Researcher: An arginine juts from a target helix beside a strip of leucines and valines, a positive charge bordering a greasy surface. The target is a signal transduction histidine kinase internal region domain-containing protein from Alteromonas sp., possibly just one domain of it.

Its sequence is: MERSPQAPDMVEKLAGLLRYTVYQGQKEQVSLADDVRYLQDYLALQSMRYTDDCHFQCTWPTRAERWQMPPLLLIIVLENAFKHGIEKAAKPCELKLALTLDDNLLVFECENPIGQNAQAPVDKGNSGLGLDNLRRSLSLQYANRHELLSEQRGTHWYTRLQMELTPC

The starting minibinder, of 66 residues, is: NDVRKIFKKAKKDFRKDVDAKGFERVLAEVERELKKRGMDLGEFADALEFILELLDAFLNYLIAKL

Co-folded model of the target and the binder:
Amino acid sequence: MERSPQAPDMVEKLAGLLRYTVYQGQKEQVSLADDVRYLQDYLALQSMRYTDDCHFQCTWPTRAERWQMPPLLLIIVLENAFKHGIEKAAKPCELKLALTLDDNLLVFECENPIGQNAQAPVDKGNSGLGLDNLRRSLSLQYANRHELLSEQRGTHWYTRLQMELTPC
Amino acid sequence: NDVRKIFKKAKKDFRKDVDAKGFERVLAEVERELKKRGMDLGEFADALEFILELLDAFLNYLIAKL
């Protein structure tokens, strides 16, 4: 366990994931199924950092292969939850994540703990630079076909992104 | 030790050329150097932290171009 023969293979797999991010980030639309797989891989990476200190409760949609959406929207929400939530929160903690699909309507909900640092928890919660940019991009490109909510709920921050998707 | 030096150089190089081409160049160099080596648990944790930091930097770059 102290020297892992899997470490070079893991770096290659992580590099592959990041290269995939580059290619998908340049597309106008990506398959929801591919985006789900990407989120799952990202969560697996993060779970290795926190082991038994964080519980990730995740719900994933069915029939995701039928739909497409712009790249980078879901990962922005999730990365923000880790960068400004989990990484700064008292342990143990929990992340609740639900991605559901009702016909063409995608609903992504993320509930993360609020960070411990007095400067960080009250600065803007999880409304960091990533979510502000996401909100502006959605308003410019998807007016009337999306909703983005971000608010404090008790000791947790709640984010919901709702979008109308198009078929593949 | 050499693994941490590789990551420090890679972070510095990426900060000079924050774009998709720079990202690919830095990642290819890191991947090449690490394939030659075995890693202990601490080095593996450093690699994971590096990859996640690189992802964060690239996502911020792409978001800024939206």

How do they meet?

Modeller: The binder's second helix lies along target Val11, Ala15, Leu18, Val22 and that arginine, Arg19. Its third helix reaches across to target Tyr42, Leu45, Ile75 and Glu79. Every structure and outcome here is a computed prediction, with no binding measured.

Researcher: What does L59I do in the binder's third helix?

Modeller: Predicted affinity rises. The leucine rests against target Ile75 and Glu79, whereas isoleucine meets Leu72, Ile76 and Leu129. Branching closer to the backbone may suit this hydrophobic patch, although contacts shift elsewhere too, with binder Leu27 gaining target Val22 and Tyr23. This candidate becomes the current lead.

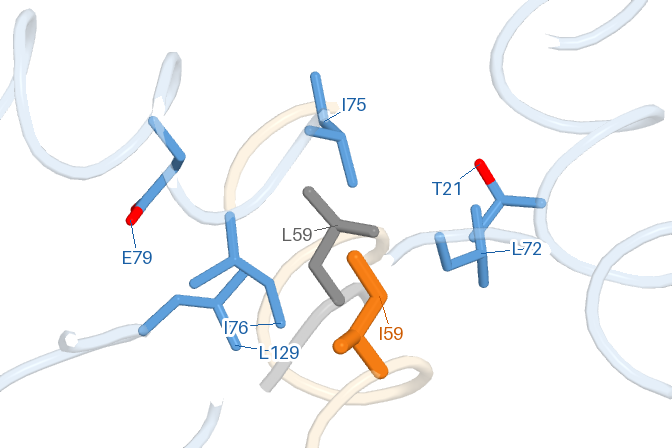
L59I is shown with the old side chain in gray, the new one in orange, and target residues including Leu72, Ile75, Ile76 and Leu129 in blue. Each close-up shows one of several predicted models, with close polar atoms joined by dashes; a bond that most other predictions lack is treated as absent in the text.

Researcher: And L66R, at the binder's C-terminus?

Modeller: That is predicted to be beneficial. Leucine lies against target Ser137, Leu140 and Gln141. Arginine instead leans on target Pro71 and hydrogen-bonds to the backbone of Gly25 and Pro71. A long hydrogen-bond donor probably suits these backbone carbonyls, which leucine cannot satisfy. The change is carried forward.

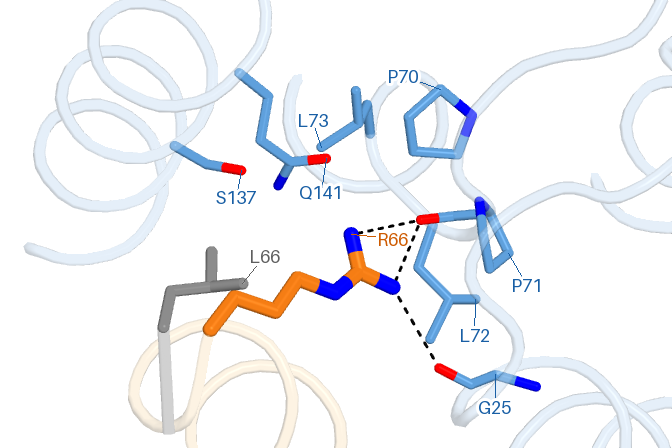
L66R is shown with target Gly25, Pro71, Ser137 and Gln141.

Researcher: What about F23P, in the second helix?

Modeller: The candidate is a far better predicted binder. Phenylalanine sits against target Val22, while proline only grazes Val22 and Gln26. Nearby, binder Glu24 gains a hydrogen bond to target Gln26, and binder Leu27 regains target Val22 and Tyr23, which it loses with L66R. Since proline itself touches so little, its compact ring or constrained backbone may help its neighbours settle. The current lead now carries L59I, L66R and F23P.

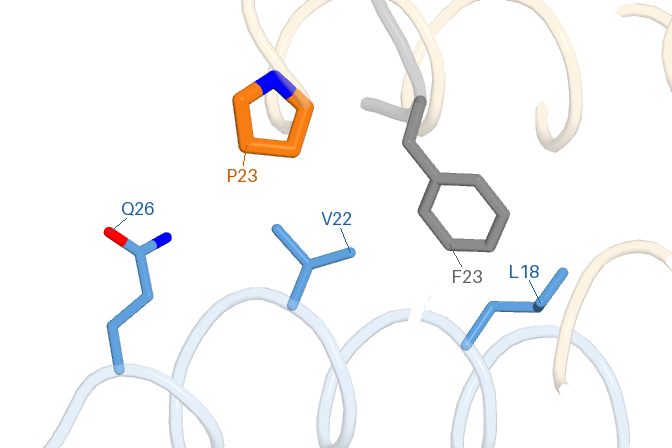
F23P is shown with target Leu18, Val22 and Gln26.

Researcher: How does E24R fare, next door?

Modeller: Predicted affinity falls sharply. Like glutamate, arginine touches target Tyr23 and hydrogen-bonds to Gln26, and it adds Val22. However, binder Leu27 loses target Tyr23, and binder Leu34 loses target Val11 and Leu14. The longer, oppositely charged side chain may unseat the helix. Glu24 stays.

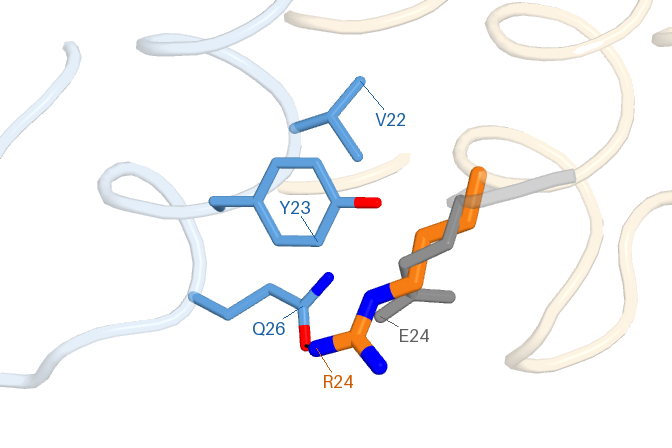
E24R appears beside target Val22, Tyr23 and Gln26.

Researcher: What happens with R66K at the tail?

Modeller: It is predicted to be neutral. In the current lead, arginine hydrogen-bonds to target Gln141 and the backbone of Gly25 and Pro71. Lysine bonds to the backbone of target Gly25 and Lys27, so either long, positive donor seems to serve. Arg66 is retained.

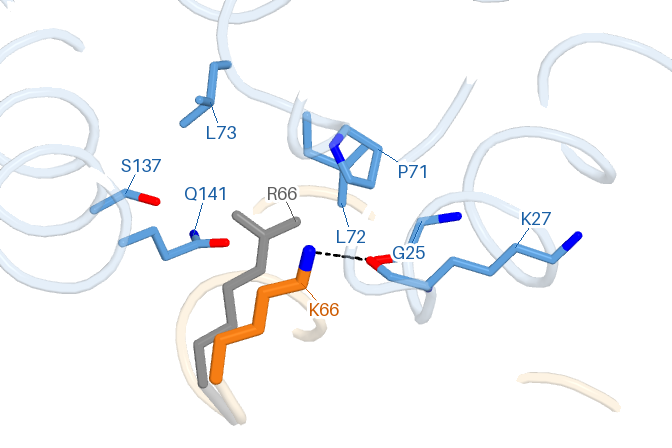
R66K is drawn with target Gly25, Lys27, Pro71 and Gln141.

Researcher: And E49G, in the third helix?

Modeller: Predicted affinity hardly moves. Glutamate and glycine both merely brush target Arg49, so there is little contact to lose. Glycine often weakens helices, but no clear cost appears here. The current lead keeps Glu49.

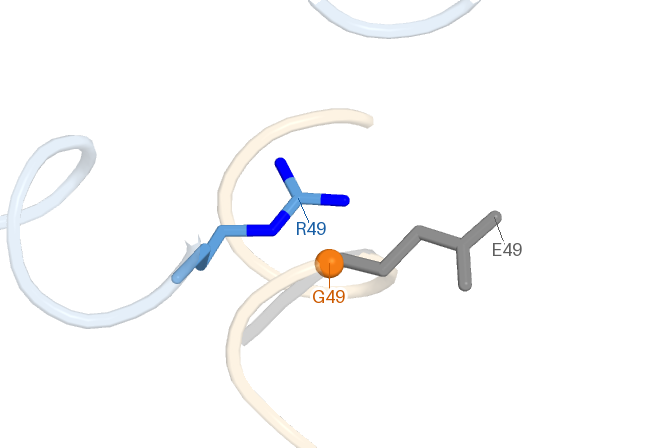
E49G is shown near target Arg49.

Researcher: What does D56S do further along that helix?

Modeller: The candidate is expected to bind about as well. Aspartate forms a salt bridge with target Lys83 but sits close to the negative Glu79. Serine gives up the bridge and hydrogen-bonds to Glu79. Losing an attraction and a repulsion together may balance out, and the change is not adopted.

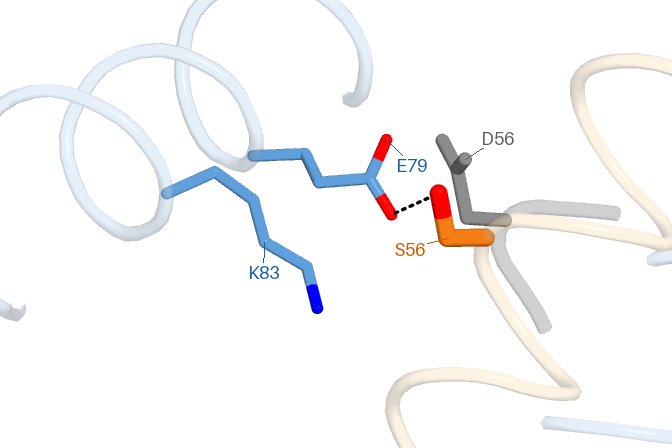
D56S appears with target Glu79 and Lys83.

Researcher: Back in the second helix, what about E31F?

Modeller: It makes a poorer predicted binder. Glutamate lies along target Arg19 and forms a salt bridge with it. Phenylalanine covers target Ala15, Leu18 and Arg19 without pairing the charge, while binder Leu34 loses target Val11 and Leu14. The bulky ring may gain its contacts at its neighbours' expense. Glu31 remains.

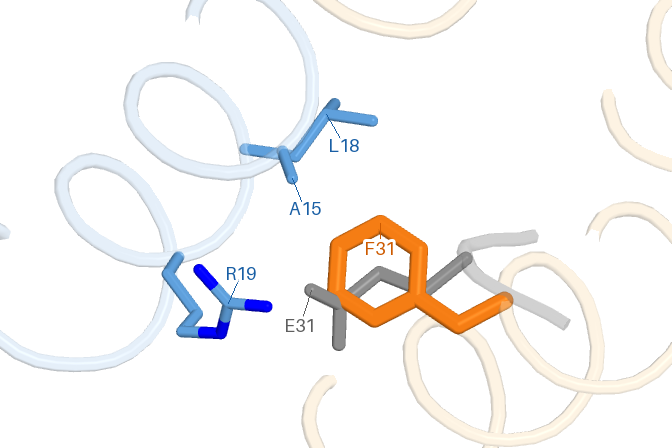
E31F is shown with target Ala15, Leu18 and Arg19.

Researcher: And E31P at the same position?

Modeller: That is predicted to destabilize the complex greatly. Proline touches target Ala15 and Leu18, but the salt bridge goes, and binder Leu27 loses target Arg19 and Tyr23. Proline lacks the backbone hydrogen that a helix uses for bonding, so here it probably distorts a stretch that must fit the target. The current lead stands.

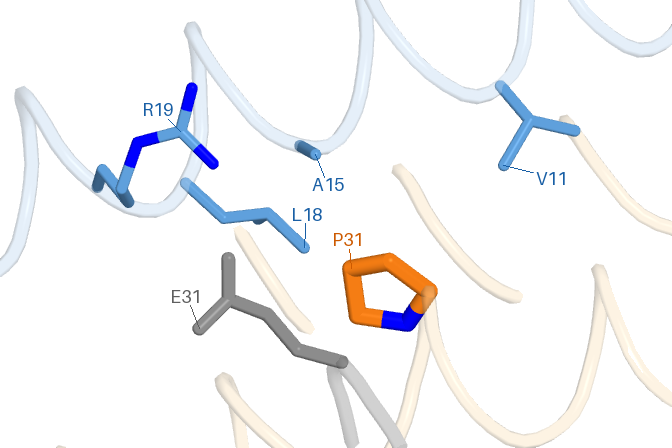
E31P is drawn with target Val11, Ala15, Leu18 and Arg19.

Researcher: How does L62H do, late in the third helix?

Modeller: It is expected to be a much weaker binder. Leucine nestles among target Thr21, Val22, Gln26 and Leu72. Histidine keeps those neighbours and even hydrogen-bonds to the backbone of Thr21 and Val22. Burying a polar ring may cost more than those bonds repay, and binder Leu48 also loses target Leu14. Leu62 is kept.

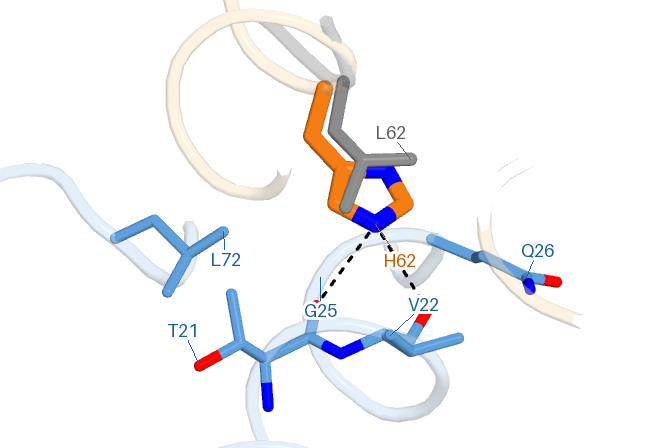
L62H appears among target Thr21, Val22, Gly25, Gln26 and Leu72.

Researcher: What about L34F, in the second helix?

Modeller: Predicted affinity falls steeply. Leucine fits against target Val11, Leu14 and Ala15, whereas phenylalanine finds no lasting contact with the target. The salt bridge from binder Lys35 to target Glu12 also disappears. Both side chains are hydrophobic, so the ring's size or shape is the likely problem. Leu34 stays.

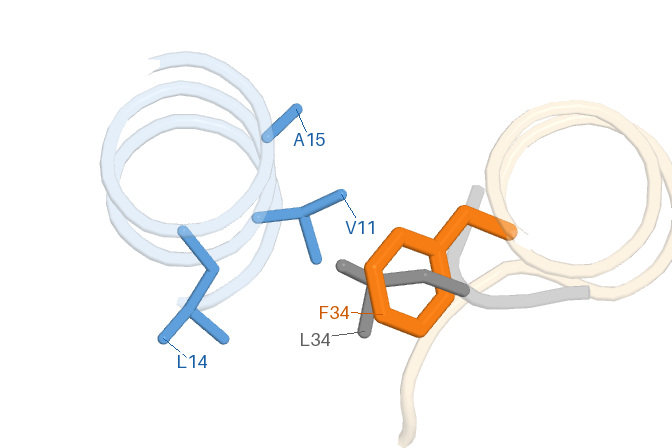
L34F is shown with target Val11, Leu14 and Ala15.

Researcher: What does P23L do, earlier in that helix?

Modeller: It is predicted to be strongly deleterious. Leucine presses against target Val22, which proline only skims. Yet binder Glu24 switches its hydrogen bond from target Gln26 to Tyr23, and binder Leu27 loses target Val22 and Tyr23. That undoes the gains seen with F23P, supporting the idea that proline works through its neighbours. Pro23 remains.

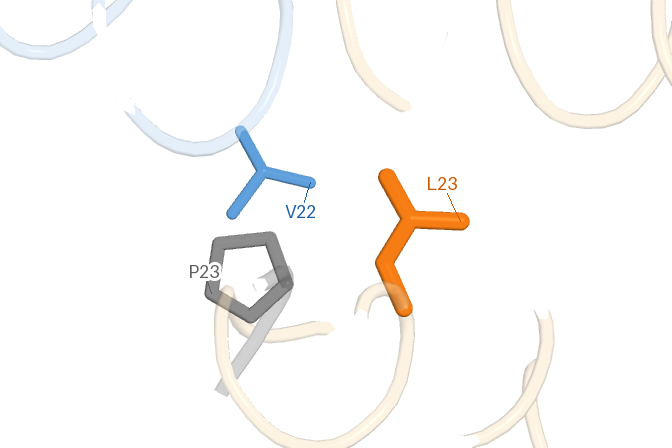
P23L is shown with target Val22, the old binder overlaid on the new pose.

Researcher: And D56T, in the third helix?

Modeller: Predicted affinity is essentially unchanged. Like serine, threonine trades the salt bridge with target Lys83 for a hydrogen bond to Glu79, removing the close pair of negative charges. The same balance probably applies, and the current lead keeps Asp56.

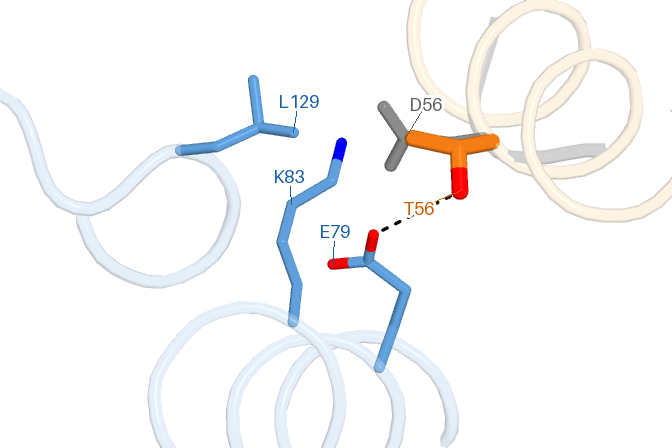
D56T is drawn with target Glu79, Lys83 and Leu129.

Researcher: How does L48E fare in the same helix?

Modeller: The candidate is a far poorer predicted binder. Leucine contacts target Leu14 and Arg49. With glutamate, the binder adopts a different pose, in which the new side chain hydrogen-bonds to target Ser4 and touches Met10. Burying a charge beside target Leu14 is probably too costly, even with an arginine nearby. Leu48 is retained.

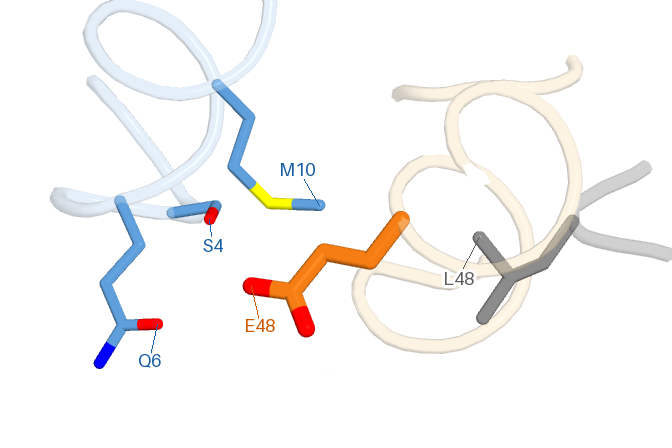
L48E is shown with target Ser4, Gln6 and Met10, the old binder overlaid on the new pose.

Researcher: What happens with E31D, in the second helix?

Modeller: Predicted affinity falls a long way. Aspartate keeps the salt bridge with target Arg19 but no longer lies along that side chain. Binder Leu34 loses target Val11 and Ala15, and binder Lys35 loses its bridge to target Glu12. Aspartate's shorter reach and weaker preference for helices may disturb the fit despite the conserved charge. The change is dropped.

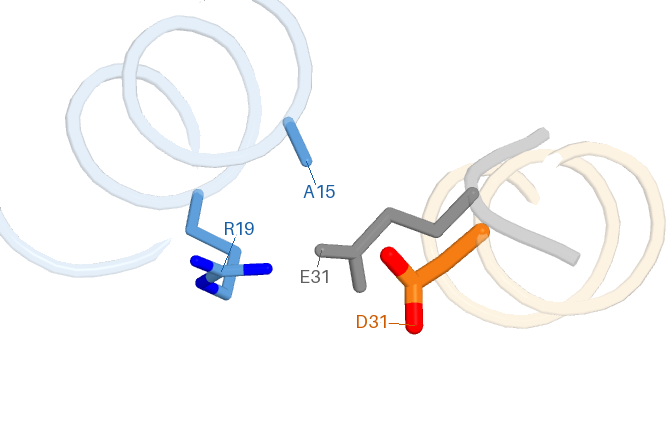
E31D appears beside target Ala15 and Arg19.

Researcher: And E31V?

Modeller: That is predicted to be neutral. Valine gives up target Arg19 for Ala15, and binder Lys35 comes near the like charge of target Arg19. The salt bridge therefore seems dispensable. Unlike phenylalanine, proline and aspartate, valine leaves the contacts of binder Leu34 intact, which may matter more. The current lead still has Glu31.

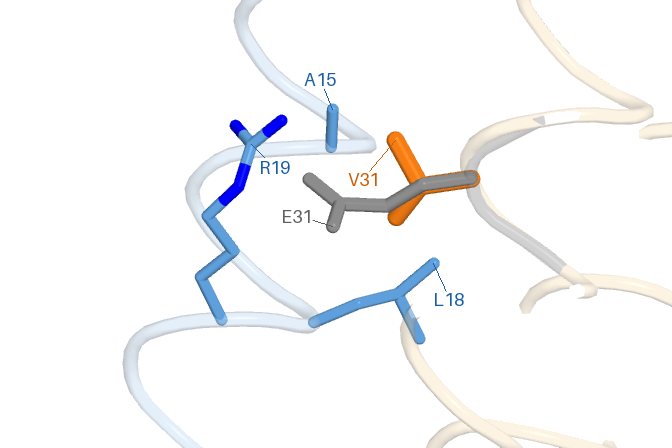
E31V is shown with target Ala15, Leu18 and Arg19.

Researcher: What does L41Q do, early in the third helix?

Modeller: Binding is expected to stay about the same. Leucine rests on target Gln6 and Ala7, while glutamine makes only glancing contact with Ser4. This edge of the interface appears to contribute little, and Leu41 stays.

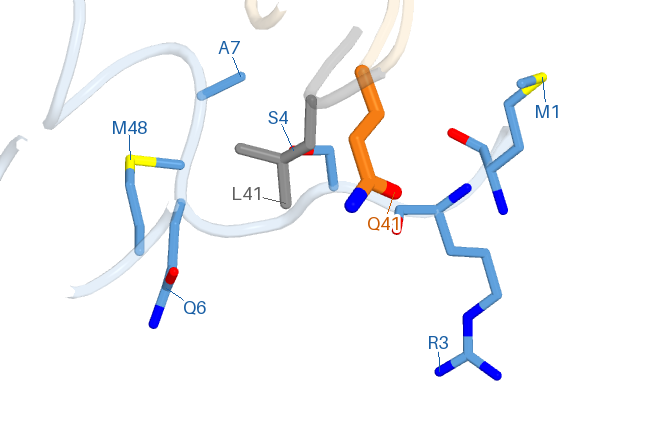
L41Q is drawn with target Ser4, Gln6, Ala7 and Met48.

Researcher: Which design comes out best overall?

Modeller: The one carrying L59I, L66R and F23P, a far better predicted binder than the start, with a confidently modelled interface.

Its sequence is: NDVRKIFKKAKKDFRKDVDAKGPERVLAEVERELKKRGMDLGEFADALEFILELLDAFINYLIAKR

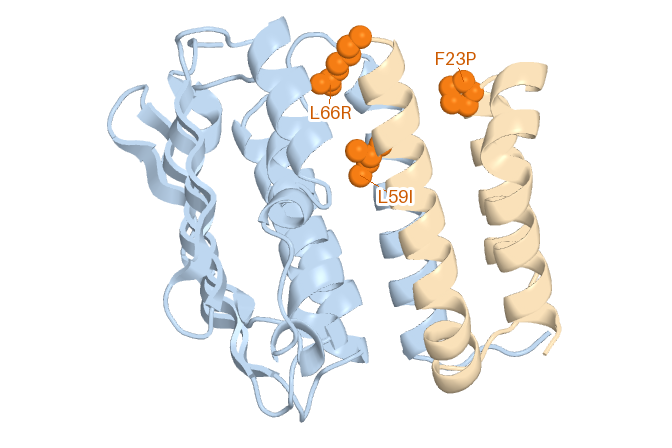
The whole final complex is shown with the target in pale blue, the binder in pale orange, and side chains that differ from the start as orange spheres.

Researcher: So what does this target want from a binder?

Modeller: The predictions favor a closely fitted hydrophobic face spread over two helices. On the binder, that means leucine at 34 and 48, around target Leu14, and at 62, between target Val22 and Leu72, with isoleucine preferred to leucine at 59. Binder Leu27, Phe44, Leu55, Phe58 and Ile63 also line this face, though no candidate tests them.

Around it, the predictions favor proline at binder position 23, glutamate at 24 facing target Gln26, and arginine or lysine at 66 to reach the target backbone near Gly25. Binder position 31, opposite target Arg19, accepts glutamate or valine, apparently because both preserve the neighbouring packing. There is also latitude at binder position 56, which takes aspartate, serine or threonine, and at 41 and 49, which tolerate glutamine and glycine respectively.

In the binder, the predictions argue against phenylalanine or leucine at 23, arginine at 24, phenylalanine at 31 or 34, proline or aspartate at 31, glutamate at 48 and histidine at 62. Several of these add a local contact while loosening others, so the favored side chain is generally one that lets the rest of the hydrophobic face stay seated.